# Nanobody replacements against a Trebonia GYD domain protein

An arginine stands out on a helix of the target, a GYD domain-containing protein from Trebonia sp., offering a positive charge among hydrophobic neighbours. The site spans that helix, others nearby and adjoining loops.

Target sequence: MSTYLYHLVQTPATLAKLIAAPEDRRQTIEPIYKAVGGSVLGFWYGVGGTDVYVLGDLPDDVVATALATRVTSSGAFSSVTTTKLLTVADMLTALGGSAATAAYRAPGEPA

Starting nanobody: QVQLVESGGGSVQAGGSLRLSCAASGSGFFFVAAGWFRQAPGKEREGVAALNDVLGRTYYADSVKGRFTVSLDNAKNTVYLQMNSLKPEDTALYYCAALLFSVFPDPGGDDDYYWGQGTQVTVSA

Here is the predicted structure of the unmutated complex.
């Protein structure tokens, strides 16, 4: 389970459809996240309305990519960017990792 | 808006084969998951076979493993259930269900889950 931020840029066609029939797009995607073993943590629009930001948990990078590629291939967005995020705990481990990095071993080596 | 229409049901003798189809009408969506359920008279509806297209996984009830195959043709927006070595106990009304993600806003979608009306399968001894 990892945390991903999607940044999506809506096309004029998608915005036109939303103006004609406004809907809560967060509610639309929550079943999709559940179906793949994830959950939505947050959903925002950038000021101006063209940018969409979706923060959520997904099982792994492959699932995150599978969703991103299917959404991208749809043509509803001119851009879809996926950012994998570290927790504060992950970052603290990395920052203390001078000793851990020195102990790094290649796959198959004894600990 | 999006409708699931099943076809391919009918009567067949035990040991025979049938292929059920479930066509999703419309455009501007992709399949996340799809599956087949069945209900025999006097029994509860049970899951038969399903796929999750995003996870790349398929699932089968123990009673149909090795005999039934679920598949998806994205070009035709159609989910199939290939049923081989049919038994009288496979007699039921078969339903298609799908989780579709609508790429464009769609005011008609209720949690993006869709159900077909069902197609009858009858297997005689």

All structures and outcomes here are computed, and none has been confirmed by experiment. Numbering runs sequentially along each chain, without an antibody numbering scheme.

The nanobody binds through its loops CDR1, CDR2 and CDR3, with its Asp53 forming a salt bridge to target Arg70. Each trial makes replacements in the nanobody and is compared with the reference, the best design so far.

## What follows from leucine 99 to asparagine with aspartate 106 to tyrosine?

Predicted binding is far weaker. In CDR3, Leu99 packs against target Ile32, and Asp106 makes a backbone hydrogen bond to target Glu23. The variant has no reliable placement. A polar amide may suit isoleucine poorly, but either replacement could be responsible.

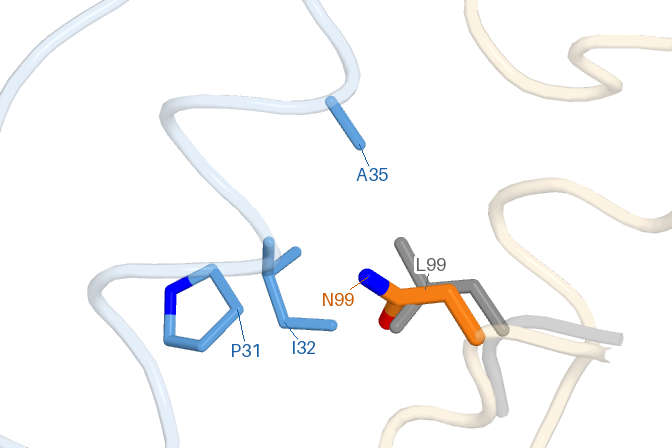
Leucine 99 to asparagine near target Pro31, Ile32 and Ala35, with the old side chain gray, the new one orange and target residues blue. Only one of the repeated predictions is pictured each time, with dashes for its possible hydrogen bonds; the description keeps to bonds found in a majority of the models.

## How does valine 54 to histidine with leucine 100 to glycine fare?

The pair is computed to be highly unfavorable. Val54 in CDR2 rests on target Val36 and Leu67, while Leu100 in CDR3 only grazes target Ile32. The variant's position is uncertain. Histidine may crowd the hydrophobic patch, or glycine may loosen the loop.

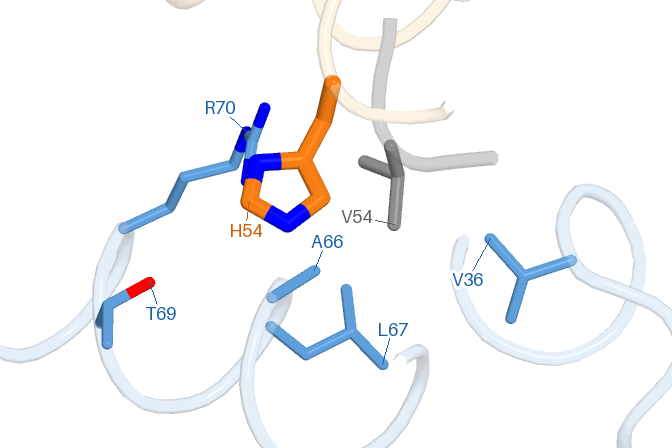
Valine 54 to histidine, overlaid on the reference pose, near target Val36, Leu67 and Arg70.

## What does phenylalanine 30 to aspartate do?

Predicted affinity decreases. The CDR1 ring lies against target Arg70 and Val71, whereas aspartate only brushes the arginine. Nanobody Phe31 gains a backbone hydrogen bond to Arg70, but Asp53 loses its own, and other packing shifts. Broad nonpolar contact appears more useful here than another opposite charge.

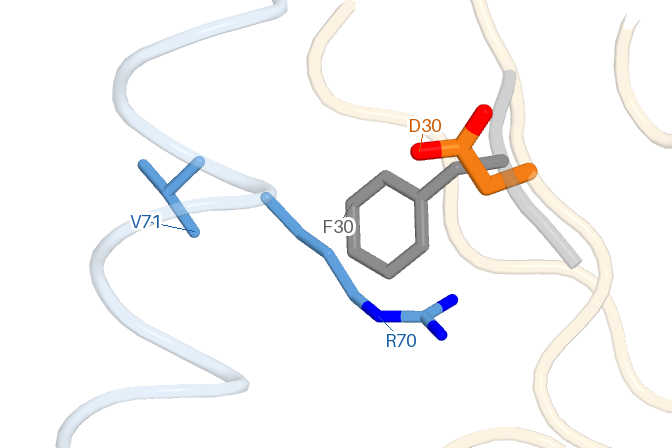
Phenylalanine 30 to aspartate beside target Arg70 and Val71.

## What about phenylalanine 30 to arginine with leucine 55 to aspartate?

Together they are predicted to impair binding severely, leaving no dependable pose. Arginine replaces the ring beside target Arg70, where like charges could repel. Aspartate replaces a CDR2 leucine that covers target Val36 and Val63, where burying charge could be costly.

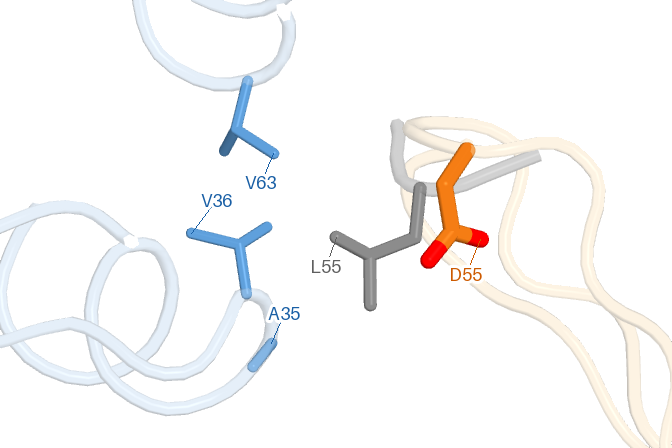
Leucine 55 to aspartate, overlaid on the reference pose, near target Ala35, Val36 and Val63.

## How does valine 54 to glutamate combine with aspartate 111 to leucine?

Predicted affinity decreases sharply, and the complex cannot be modelled with confidence. Asp111 in CDR3 has no lasting target contact. Suspicion therefore falls on glutamate, which is longer than valine and brings charge toward target Val36 and Leu67, though this trial does not isolate it.

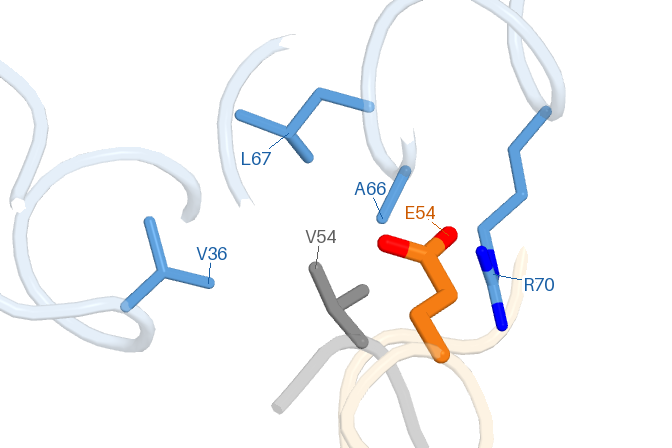
Valine 54 to glutamate, overlaid on the reference pose, near target Val36, Leu67 and Arg70.

## What comes of leucine 55 to glutamate with phenylalanine 101 to serine?

Predicted binding is much weaker. Leu55 covers target Val36 and Val63, and Phe101 in CDR3 meets target Thr28, Ile29 and Ile32. No convincing arrangement emerges for the variant, plausibly because both replacements trade hydrophobic surface for polar groups.

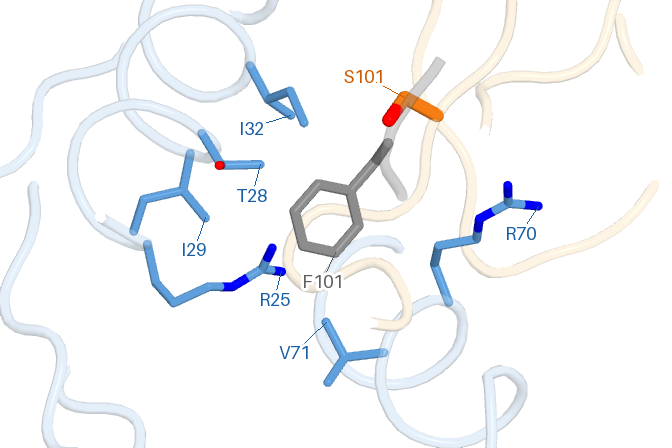
Phenylalanine 101 to serine near target Thr28, Ile29 and Ile32.

## What is the effect of valine 32 to methionine with serine 102 to aspartate?

The combination is computed to be very unfavorable, with no trustworthy pose. Nanobody Val32 in CDR1 contacts target Ile32, and the Ser102 backbone in CDR3 hydrogen bonds to target Arg25. Methionine may be too long, and any attraction between aspartate and Arg25 does not rescue the pair.

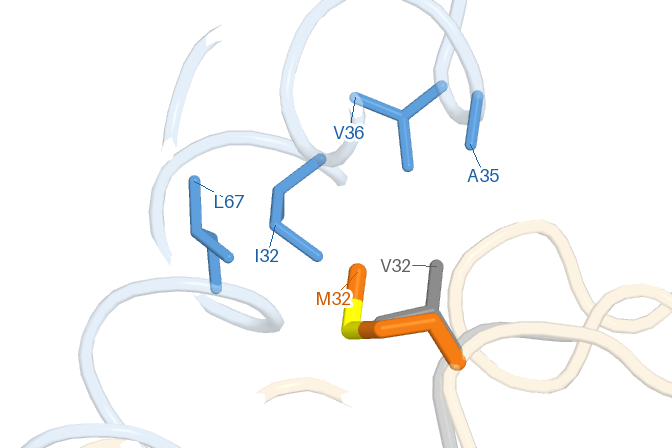
Valine 32 to methionine near target Ile32, Ala35 and Val36.

## How does leucine 99 to valine with proline 105 to methionine turn out?

Predicted affinity decreases greatly, and the binding geometry is unresolved. Valine could fall short of target Ile32, which leucine reaches. Pro105 nestles against target Lys17, Leu18 and Glu23, and its ring may also hold CDR3 in shape. Keeping both positions hydrophobic is apparently not enough.

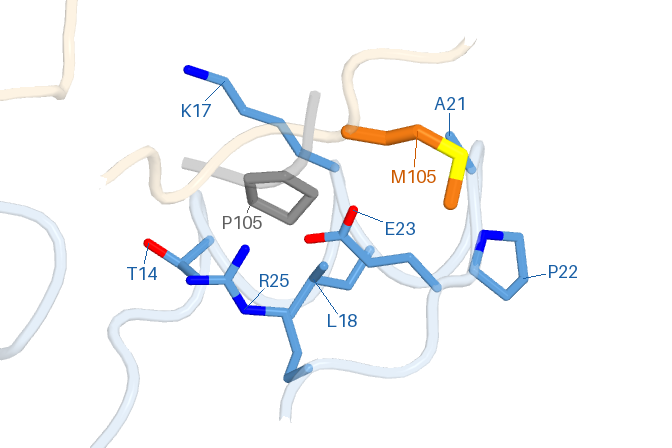
Proline 105 to methionine near target Lys17, Leu18 and Glu23.

## What does valine 54 to tyrosine do alone?

It is predicted to impair binding greatly. Valine's fit against target Val36 and Leu67 gives way to an uncertain pose. Like histidine and glutamate, tyrosine is larger and more polar than valine, suggesting that this spot needs a compact hydrophobic group.

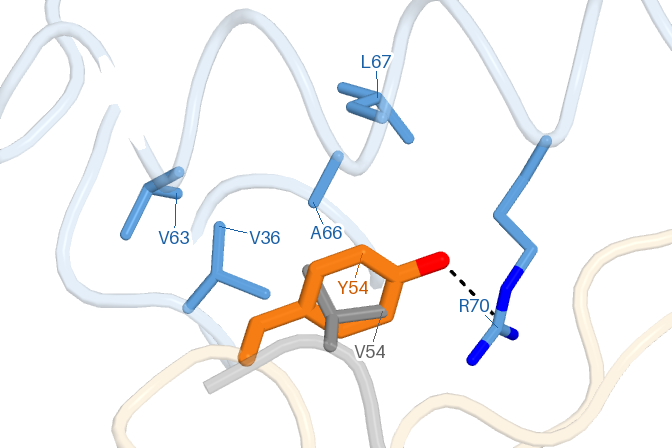
Valine 54 to tyrosine near target Val36, Ala66, Leu67 and Arg70.

## What happens with phenylalanine 104 to glycine?

Predicted binding is stronger, and this design becomes the reference. The CDR3 ring's contacts with target Lys17 and Ala76 give way to a glycine backbone hydrogen bond with target Glu23.

Nanobody Val103 gains packing against target Thr14 and Arg25 but loses its hydrogen bond to the latter. Nanobody Val54 reaches target Ala66, while Phe101 leaves target Thr28 and Ile29. Glycine's flexibility may let the loop settle more comfortably.

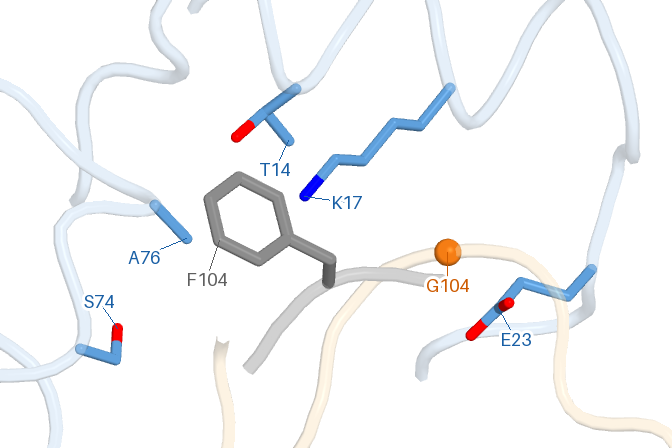
Phenylalanine 104 to glycine near target Lys17, Glu23 and Ala76.

## What follows from glycine 28 to phenylalanine with aspartate 106 to threonine?

Predicted affinity increases, and both replacements join the reference. Gly28 in CDR1 grazes target Ser74, yet the new ring finds no stable contact. Asp106 has by now no steady partner, and threonine only skims target Thr28.

The effect may be indirect: nanobody Phe29 gains target Ser74 and Ala76, and Phe30 also reaches Ser74, while Val103 leaves target Arg25, Ala76 and Phe77. Neither replacement can be credited alone.

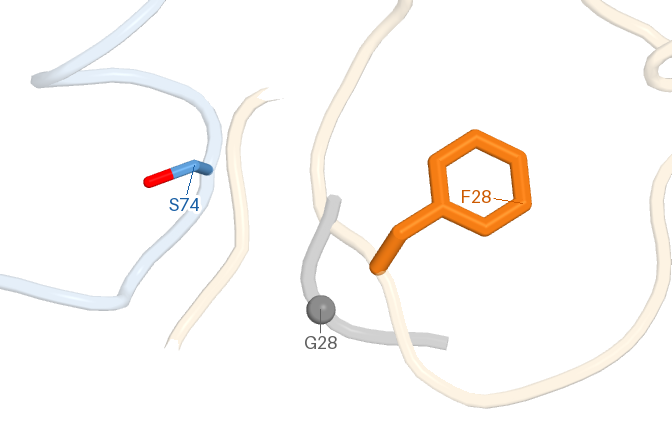
Glycine 28 to phenylalanine beside target Ser74.

## How does leucine 55 to tyrosine with glycine 104 to aspartate fare?

Predicted binding is far weaker, and no pose is well supported. Tyrosine may be too bulky for leucine's place on target Val36 and Val63. Aspartate restricts the backbone that bonds to target Glu23 and could also repel that residue.

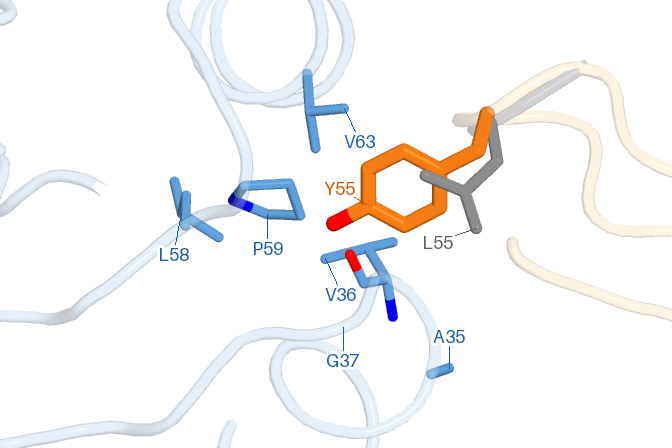
Leucine 55 to tyrosine, overlaid on the reference pose, near target Val36, Pro59 and Val63.

## What about leucine 99 to arginine with aspartate 112 to glutamate?

This pair is computed to be strongly unfavorable. Leu99 now lies against target Pro31 and Ile32, and Asp112 in CDR3 also meets Pro31. The variant cannot be placed reliably. Asparagine, valine and arginine may all fit worse than leucine, although each comes with a second replacement.

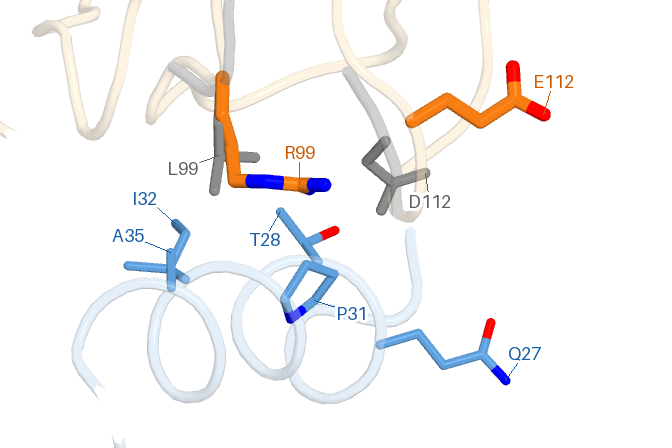
Leucine 99 to arginine and aspartate 112 to glutamate near target Thr28, Pro31 and Ile32.

## What comes of phenylalanine 29 to isoleucine with glycine 108 to arginine?

The pair is predicted to improve binding and is carried forward. Nanobody Phe29 rests on target Ser74 and Ala76, whereas isoleucine only brushes Ser74. Position 108 in CDR3 has no persistent contact before or after.

Meanwhile, nanobody Ser27 reaches target Lys17, and Phe28 gains target Ala13 and Lys17. The smaller isoleucine may make room for its neighbour, but a contribution from arginine cannot be excluded.

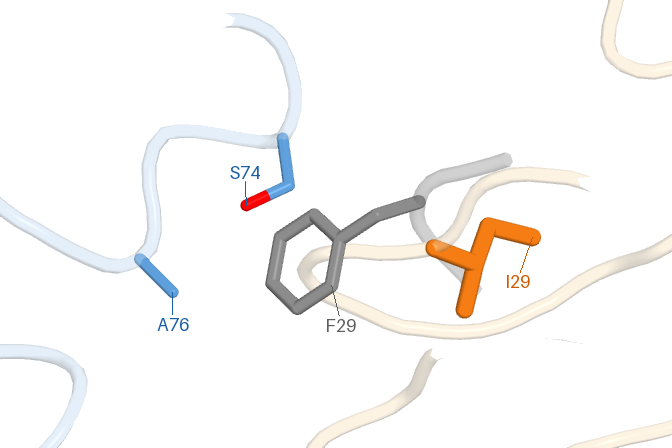
Phenylalanine 29 to isoleucine beside target Ser74 and Ala76.

## What does leucine 100 to isoleucine do?

Predicted affinity is essentially unchanged, so the reference stays. Leucine's glancing contact with target Ile32 disappears, as does the contact between nanobody Phe30 and target Ser74. Both seem peripheral.

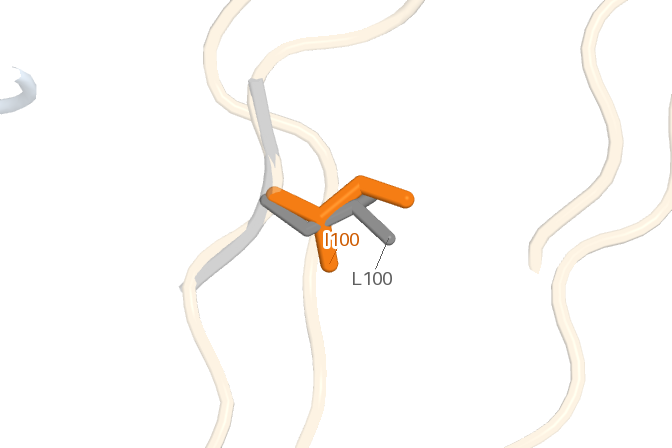
Leucine 100 to isoleucine, with no target residue close enough to draw.

## What is the effect of phenylalanine 28 to tyrosine?

The replacement is computed to be neutral and is not kept. Both rings lie against target Lys17, Ser74, Gly75 and Ala76. Tyrosine loses target Ala13, while nanobody Phe30 leaves target Ser74 and Val103 leaves target Thr14. The added hydroxyl seems tolerated without offering an advantage.

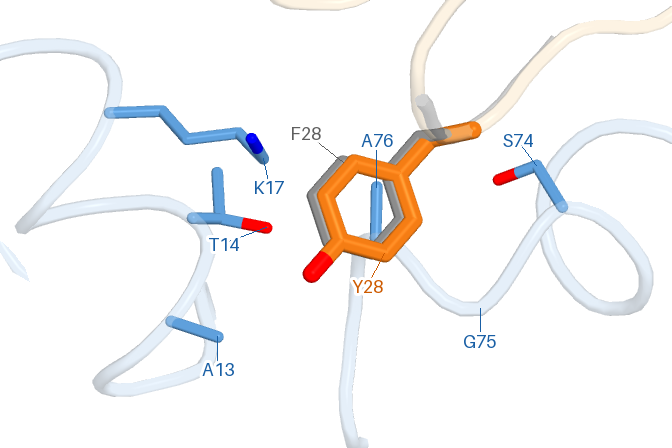
Phenylalanine 28 to tyrosine near target Ala13, Lys17, Ser74 and Ala76.

## What the target wants from a binder

The best design carries Phe28, Ile29, Gly104, Thr106 and Arg108. Its predicted binding is far stronger than the start's, and its interface is modelled with confidence.

Final nanobody: QVQLVESGGGSVQAGGSLRLSCAASGSFIFFVAAGWFRQAPGKEREGVAALNDVLGRTYYADSVKGRFTVSLDNAKNTVYLQMNSLKPEDTALYYCAALLFSVGPTPRGDDDYYWGQGTQVTVSA

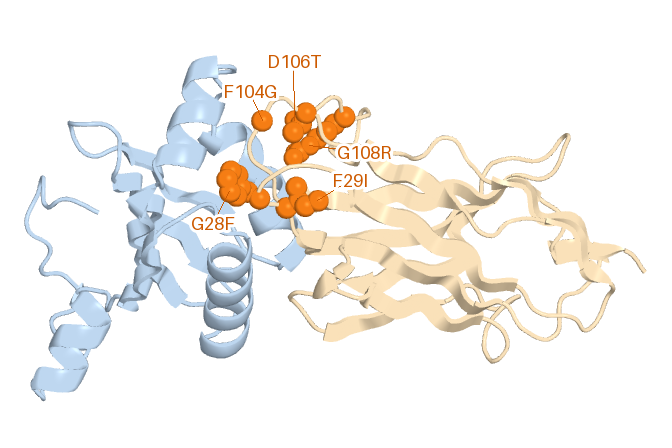
The final complex, with the target pale blue, the nanobody pale orange and side chains that differ from the start as orange spheres.

The predictions favor a hydrophobic centre. Nanobody Phe30 covers target Arg70 and Val71, compact Val54 and Leu55 sit around target Val36, and Val32, Leu99 and Phe101 gather on target Ile32. Single replacements support this directly at positions 30 and 54; the rest relies on contacts and paired trials.

At the edges, they favor an aromatic ring at nanobody position 28, between target Lys17 and the Ser74 to Ala76 stretch, and glycine at 104, bonding to target Glu23. The retained polar links join nanobody Asp53 to target Arg70, Asn52 to the target's Ala35 backbone, and the Ser102 backbone to target Arg25.

The predictions argue against bulky or polar groups at nanobody position 54, and against trading hydrophobic packing for charge, even beside an arginine.